The target was a DUF771 domain-containing protein from Bacillaceae.

Target sequence: MSKVWWSMQDLKERTGYSEDWLKENILLHPRYRQMLDLENGGFVYYPERKGERWCFIASQMEEFLQKHFRDIFTKKGDTHANQKPLVR

Starting antibody Fv, numbered sequentially along each chain: VH: QVQLVQSGAEVKKPGSSVKVSCKASGGTSEIYVISWVRQAPGQGLEYLGWILVVIGLPKYNEKFKGRVTITADKSTSTAYMELSSLRSEDTAVYYCARLDVSINSDNEEEYWGQGTMVTVSS VL: DVVMTQSPLSLPVTLGQPASISCRSSQSLVYGNGINYLYWFQQRPGQSPRRLIYKGSNRVSGVPDRFSGSGSGTDFTLKISRVEAEDVGVYYCMQSMKSPRTFGQGTKLEIK

Here is the predicted structure of the unmutated complex.
């Protein structure tokens, strides 16, 4: 692991999903949004203003993705999301 | 156990700036957030902002945007809060607080500094 | 900003009796995962605040079990089952659902 933290581009490369997919199904999803937020003890920096960027604590994000993979892909959110994820 | 030690009390004139430090020691986590909260005499608590110390990324309460700057020095485990264009209503005790990043998020213990009194008087 | 309103603002209590503090938010603090982003803090006289309850009802490690938090959405309660002398201080609720975090005005608990 060469980085302590990931940009959004890093997360896209590691997961193979588009930014919009990641936002809808993980980062802004009601199940995860507040849990992931650094302000609530999570490991994701959520940009709120012009000039801010996404930041993901790499080790924590990687472990989260491994632990929650089944939940993310087997439990659809309350939105109607028929689009398939981008395959890496 | 985590300890947060803040710099000493300051007396300032209106229009000047103050910079308060908060040094963290004793923790096992390398990834943590330092928040800044103030309390005017006899008043409640008001949130100023926070910083992710490991990479120096701050967030601010918009009420204070343009007057507050939060920075960090990872090598000394120290966070700083600077408030500019001071007014008498900025007279308060300024606290730092630390929250460690946790994968489980079921351990939300938060550690507080001793507070720094900043008095703004003409 | 989310407005947090506490009641009562002053709470004299007899030692050994229960105490109850109400906190209301101007917006719902429960999100789609069922978690309430509502916290309770205690500030003893002359001391820094400390967190007592996180995410609505969870006691921070080391907090006595006589403290309990309850409620959901916009209405929350902190209860102390039997007040002890060391419980004197000011109690604050705080929300972290929307930035910035905001606190209630505080409830001063004192022994009468």

All structures and binding changes reported here were predicted by computation, not observed in experiments.

The first step put aspartate in place of light-chain Tyr31, in CDR-L1, and the predicted result was an improvement. The tyrosine had rested against target Pro30, Arg33 and Gln34, whereas the aspartate touched only Gln34. Neighbouring light-chain Gly32 gained a backbone hydrogen bond to target Pro30, although heavy-chain Ser102 lost one to target Gly41. Removing the ring may have let the loop approach the target backbone more closely. This variant became the incumbent, the design on which further substitutions were made.

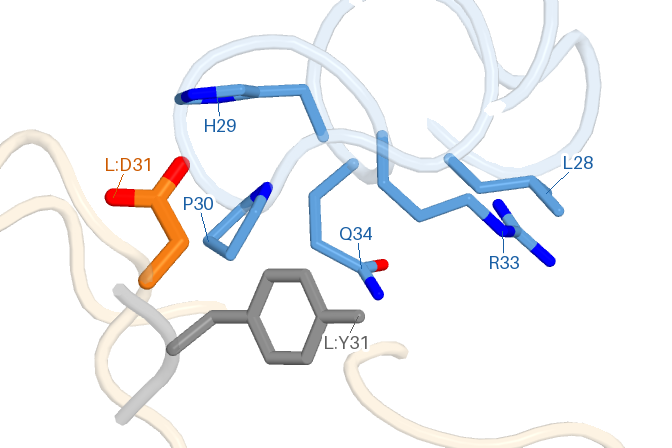
Aspartate (orange) in place of light-chain Tyr31 (gray), with target residues including Pro30, Arg33 and Gln34 in blue. In every panel, a dashed line is a polar contact in that particular model; only those that persist from model to model count as bonds in the text.

The second step combined tryptophan in place of heavy-chain Leu52 with tyrosine in place of heavy-chain Pro58, both in CDR-H2. For predicted binding, the pair was very harmful. The tryptophan kept the leucine's contact with target Leu38 and also reached Trp5, Tyr45, Cys55 and Ile57. The tyrosine retained a backbone hydrogen bond to target Tyr45 and added one to Arg49. Contacts were lost elsewhere, however, with target Phe43, Glu52 and Cys55. The added bulk may have displaced neighbouring residues, though neither substitution was tested alone.

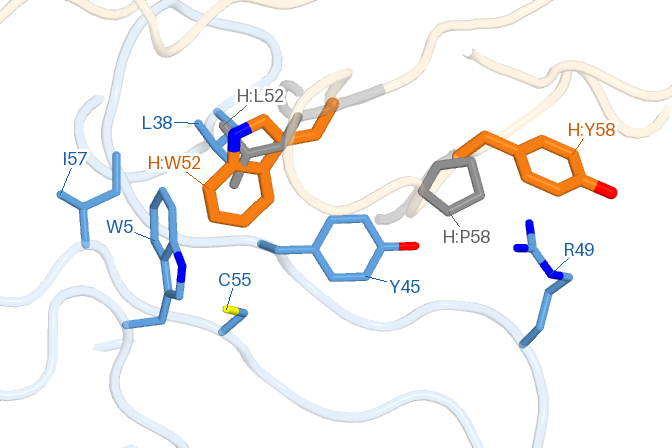
Tryptophan and tyrosine in place of heavy-chain Leu52 and Pro58, with target Trp5, Leu38, Tyr45 and Arg49.

The third step placed glycine at heavy-chain Ile55 and aspartate at heavy-chain Lys59, again in CDR-H2. The computed change in binding was a large decrease. The isoleucine had contacted target Trp5 and Cys55, while the lysine had bonded to the backbone of target Tyr46 and formed salt bridges with Glu48 and Glu52. The variant could not be positioned reliably, so its contacts were unknown. Loss of hydrophobic contact and charge reversal beside two glutamates were both plausible causes.

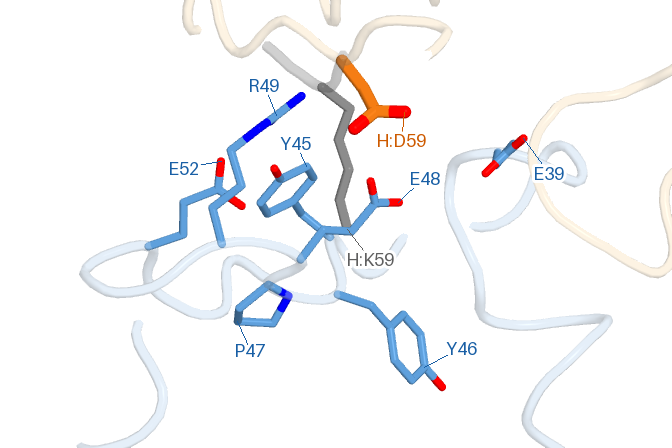
Aspartate in place of heavy-chain Lys59, with target Tyr45, Tyr46, Glu48 and Glu52.

The fourth step introduced tyrosine in place of heavy-chain Ile31, in CDR-H1. Its modelled effect was to strengthen binding. Both side chains lay against target Ile57, to which the ring perhaps offered a broader surface. Heavy-chain Ser102 regained its bond to target Gly41, and heavy-chain Leu99 met target Asn40. Some contacts lapsed, including the salt bridge to target Glu52, and heavy-chain Lys65 approached the like-charged target Arg49, so no single contact clearly explained the gain. The tyrosine was carried forward.

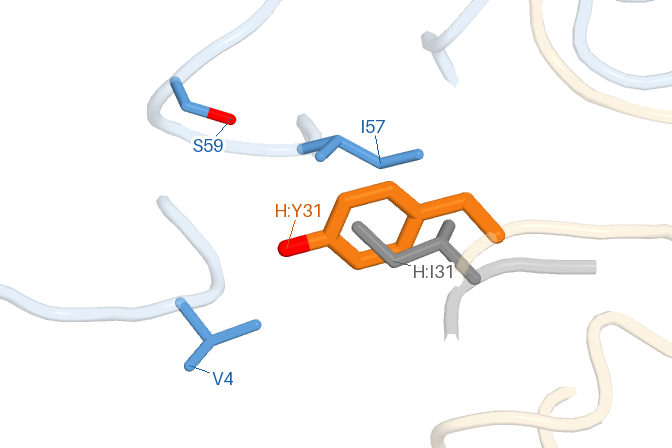
Tyrosine in place of heavy-chain Ile31, with target Val4, Ile57 and Ser59.

The fifth step, valine in place of heavy-chain Ile103 in CDR-H3, seemed binding-neutral in the prediction. The isoleucine had touched target Phe43, Gln60, Glu63 and Phe64. The shorter valine gave up Phe43 but bonded through its backbone to Gln60, which heavy-chain Val101 now also contacted. These differences may have cancelled, and the incumbent was retained.

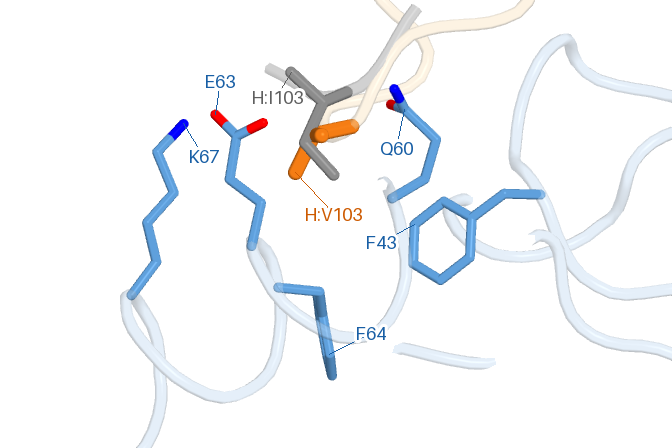
Valine in place of heavy-chain Ile103, with target Phe43, Gln60, Glu63 and Phe64.

The sixth step tried phenylalanine in place of the same heavy-chain Ile103. The variant was predicted to bind about as strongly as the incumbent. The ring kept target Phe43 and Phe64 but exchanged Gln60 and Glu63 for Met35 and Leu36, and its backbone bonded to that of target Gly41. This largely hydrophobic patch apparently accepted more than one arrangement. The isoleucine stayed.

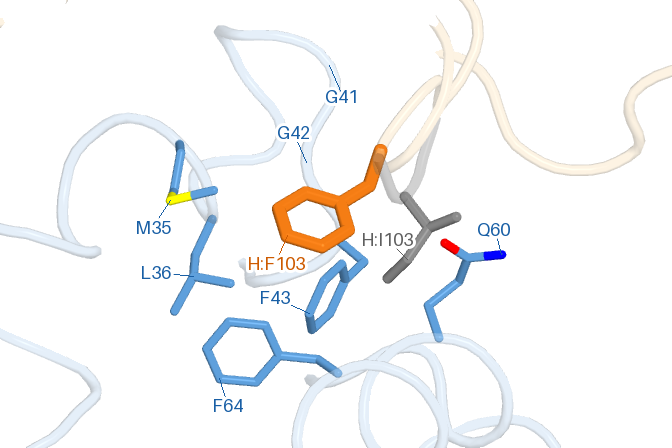
Phenylalanine in place of heavy-chain Ile103, with target Met35, Leu36, Phe43 and Phe64.

The seventh step, tyrosine in place of heavy-chain Val54 in CDR-H2, amounted to a neutral change in predicted binding. Contact shifted from target Trp5 to the adjacent Val4. One nonpolar contact seemed to have replaced another of similar value, and the substitution was not kept.

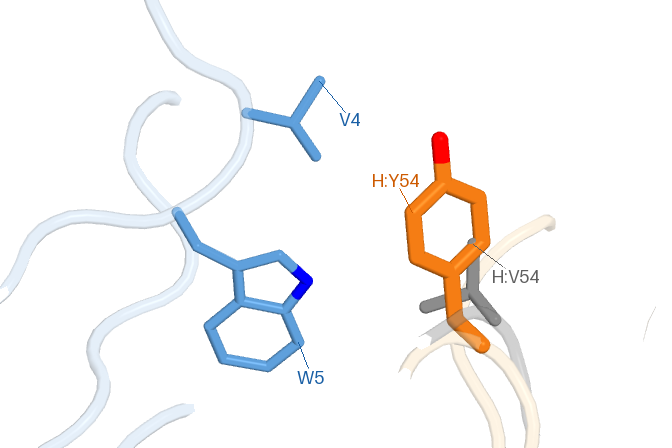
Tyrosine in place of heavy-chain Val54, with target Val4 and Trp5.

The eighth step paired isoleucine in place of heavy-chain Val33, in CDR-H1, with lysine in place of light-chain Arg101, in CDR-L3. For modelled binding, the combination was beneficial. The valine had only grazed target Leu38, whereas the longer isoleucine settled against both Leu38 and Glu39. The lysine preserved the arginine's contact with target Glu39 and the hydrogen bond to its backbone, but not the salt bridge. Light-chain Ser99 gained a hydrogen bond to that glutamate, and heavy-chain Val101 reached target Gln60. A closer fit around this target loop may have outweighed the lost charge pair, although the two contributions could not be separated. Both substitutions entered the incumbent.

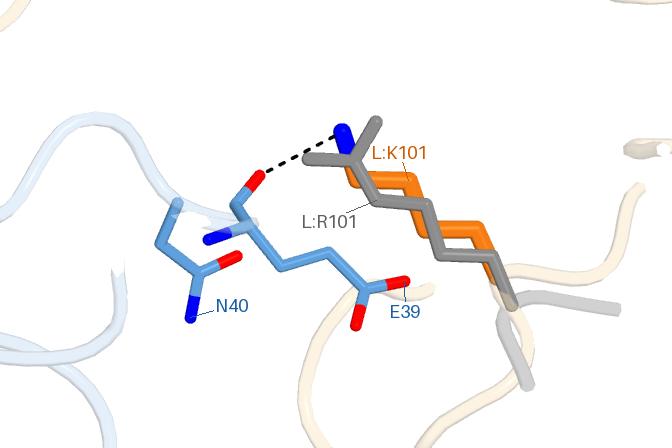
Lysine in place of light-chain Arg101, with target Glu39 and Asn40.

The ninth step put phenylalanine in place of heavy-chain Lys59 and asparagine in place of light-chain Ser99, in CDR-L3. Computed binding showed a large decrease. The lysine had supplied a salt bridge to target Glu48 and a hydrogen bond to the Tyr46 backbone, neither of which a phenyl ring could provide. The serine had bonded to target Glu39. No dependable structure emerged for the variant, as in the third step, which suggested that the lysine mattered without isolating it.

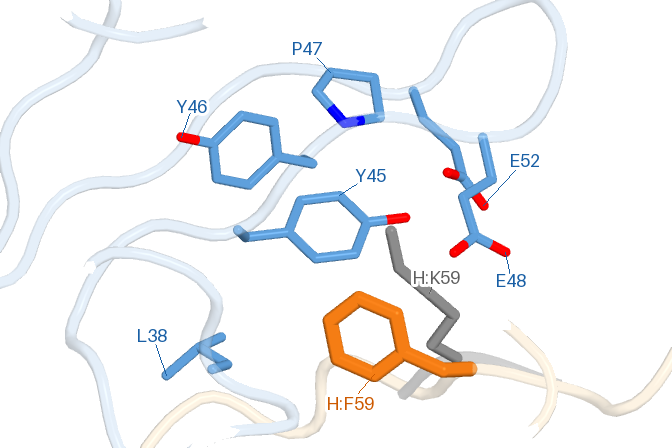
Phenylalanine in place of heavy-chain Lys59, with target Tyr45, Tyr46 and Glu48.

The tenth step introduced leucine in place of heavy-chain Ile103. Its predicted effect was to leave binding much as it was. The leucine maintained the contacts with target Phe43, Glu63 and Phe64 and extended to Lys67, while heavy-chain Ser105 touched target Gly41. The two isomers appeared interchangeable here, and the incumbent stood.

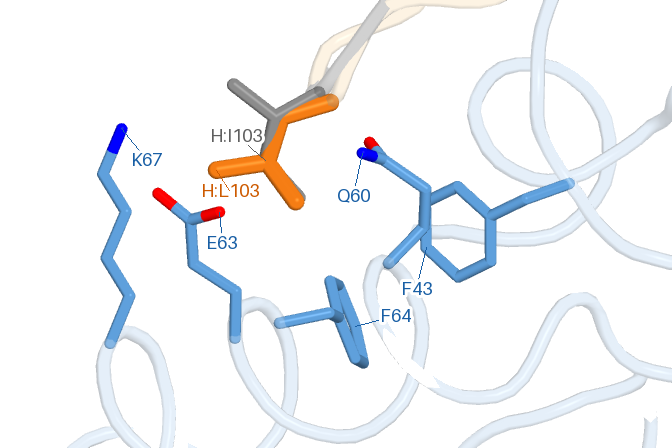
Leucine in place of heavy-chain Ile103, with target Phe43, Glu63, Phe64 and Lys67.

The eleventh step returned to valine in place of heavy-chain Ile103, now in the updated incumbent, and it again seemed neutral for predicted binding. As before, the valine traded target Phe43 for a backbone hydrogen bond to Gln60 while staying against Glu63 and Phe64. It was not adopted.

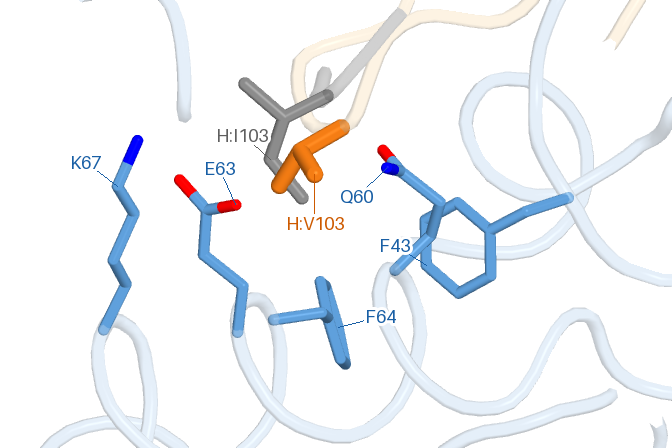
Valine in place of heavy-chain Ile103, with target Phe43, Gln60, Glu63 and Phe64.

The twelfth step put serine in place of light-chain Gly32, in CDR-L1. The variant was expected to bind less strongly than the incumbent. The glycine had made a backbone-to-backbone hydrogen bond with target Pro30. The serine instead touched the proline and bonded to its backbone through the hydroxyl. Even a small side chain may have hindered the close approach of the two main chains, and the glycine was kept.

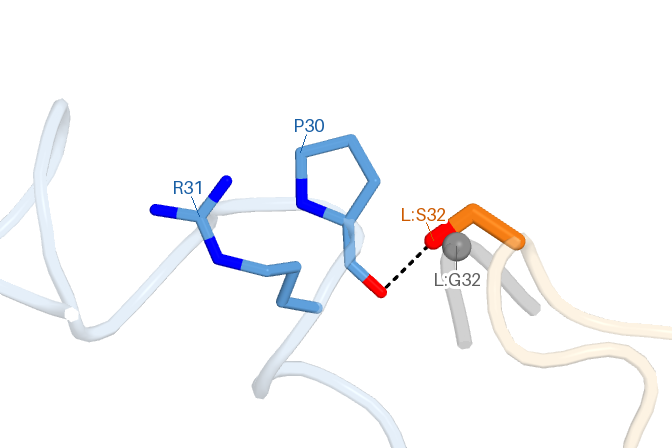
Serine in place of light-chain Gly32, with target Pro30 and Arg31.

The thirteenth step, lysine in place of light-chain Ser96 in CDR-L3, was a major predicted setback. The serine had hydrogen-bonded to target Asn40 through both backbone and side chain, whereas the lysine merely lay against it. Heavy-chain Lys59 also lost its salt bridge to target Glu48, heavy-chain Ser105 its contact with target Met35, and light-chain Lys101 its bond to target Glu39. The long, charged side chain probably did not fit a site suited to a small polar one.

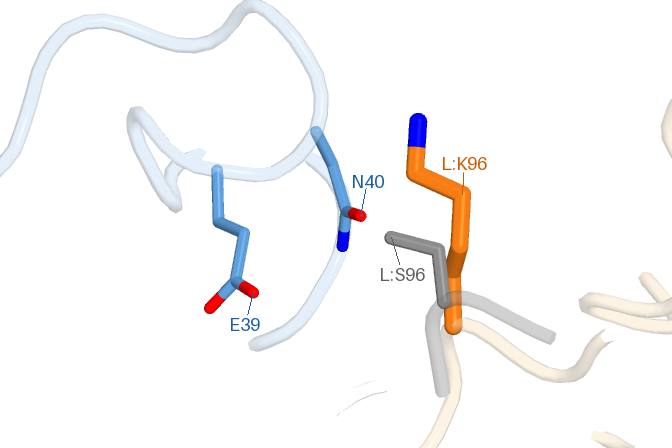
Lysine in place of light-chain Ser96, with target Glu39 and Asn40.

The fourteenth step tested tyrosine in place of heavy-chain Leu57, in CDR-H2. For computed binding, it was very harmful. Both residues contacted target Tyr45 and Cys55, and nearby heavy-chain residues even gained contacts with target Trp5 and Glu48. The contacts did not explain the result, and the leucine was retained.

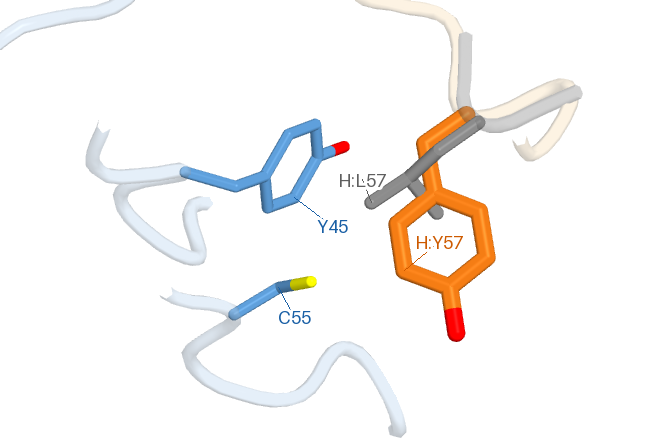
Tyrosine in place of heavy-chain Leu57, with target Tyr45 and Cys55.

The fifteenth step combined threonine in place of heavy-chain Ser105 with histidine in place of heavy-chain Asn107, both in CDR-H3. Essentially no change in binding was predicted. The serine had touched target Met35 and bonded to the Asn40 backbone, but the threonine made no persistent contact. Conversely, the histidine bonded to the backbones of target Asn40 and Gly41, where the residue it replaced had not been steadily engaged. One position appeared to compensate for the other, and the incumbent was unchanged.

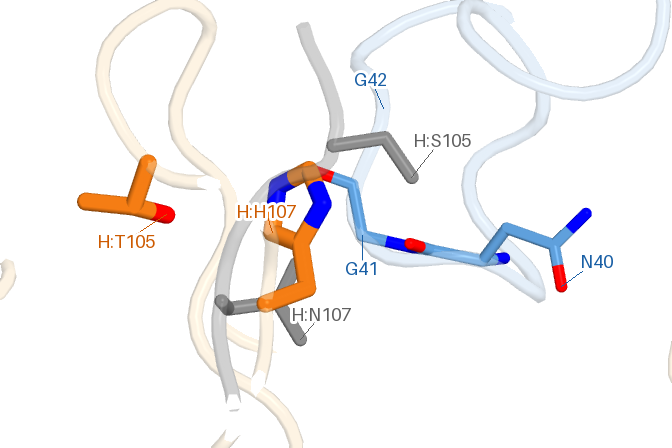
Threonine and histidine in place of heavy-chain Ser105 and Asn107, with the earlier binder superimposed on the new pose beside target Asn40, Gly41 and Gly42.

The sixteenth step put valine back in place of heavy-chain Ile33 and phenylalanine in place of light-chain Asn33, in CDR-L1. The modelled effect was to weaken binding greatly. The valine kept target Leu38 but lost Glu39. The phenylalanine spread across target Arg31, Tyr32 and Met35 but lacked the asparagine's hydrogen bond to the Arg31 backbone. Either loss could have contributed, despite a restored salt bridge between heavy-chain Lys59 and target Glu52. Neither substitution was kept.

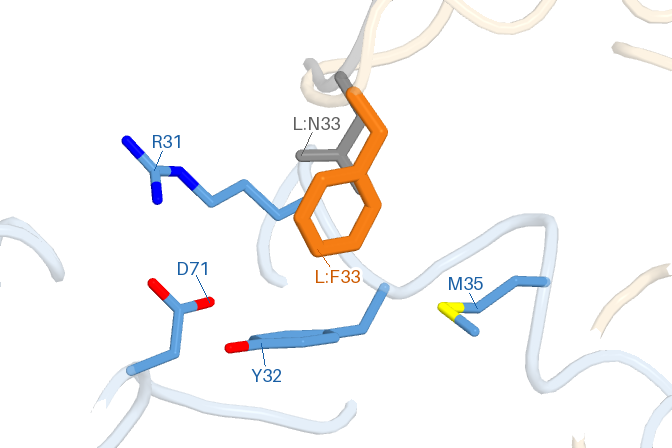
Phenylalanine in place of light-chain Asn33, with target Arg31, Tyr32 and Met35.

The best design overall was the incumbent from the eighth step, which was predicted to bind far better than the start and had a confidently modelled interface. It carried tyrosine in place of heavy-chain Ile31, isoleucine in place of heavy-chain Val33, aspartate in place of light-chain Tyr31 and lysine in place of light-chain Arg101.

Final sequence: VH: QVQLVQSGAEVKKPGSSVKVSCKASGGTSEYYIISWVRQAPGQGLEYLGWILVVIGLPKYNEKFKGRVTITADKSTSTAYMELSSLRSEDTAVYYCARLDVSINSDNEEEYWGQGTMVTVSS VL: DVVMTQSPLSLPVTLGQPASISCRSSQSLVDGNGINYLYWFQQRPGQSPRRLIYKGSNRVSGVPDRFSGSGSGTDFTLKISRVEAEDVGVYYCMQSMKSPKTFGQGTKLEIK

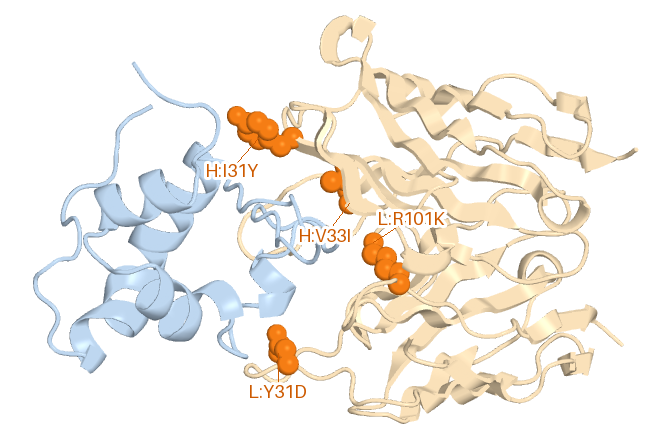
The whole final complex, with the target in pale blue, the binder in pale orange and the side chains that differ from the start as orange spheres.

Taken together, the predictions favored a binder that surrounded the target loop running from Leu38 to Arg49 with both hydrophobic and polar contacts. Heavy-chain Ile33, Trp50, Leu52, Ile55 and Leu57 covered the nonpolar surface formed by target Trp5, Leu38, Tyr45 and Cys55, and tyrosine was preferred to isoleucine at heavy-chain position 31, against target Ile57. Heavy-chain Lys59 and Glu62 supplied charges complementary to target Glu48 and Arg49. Heavy-chain position 103, beside target Phe64, accepted isoleucine, valine, leucine and phenylalanine about equally.

On the light chain, the predictions favored compact residues and hydrogen bonds: aspartate over tyrosine at position 31, glycine at 32 against target Pro30, and serine at 96 against target Asn40. The best design also bonded to target Arg31 through light-chain Asn33, and to target Glu39 through light-chain Ser99 and Lys101.

The clearest substitutions to avoid, each tested alone, were lysine at light-chain 96, tyrosine at heavy-chain 57 and, less severely, serine at light-chain 32. With less certainty, because the substitutions came in pairs, the predictions also disfavored replacing heavy-chain Lys59 or placing aromatics at heavy-chain 52 and 58 or light-chain 33. Extra contact from a larger side chain was not in itself a guide to stronger predicted binding.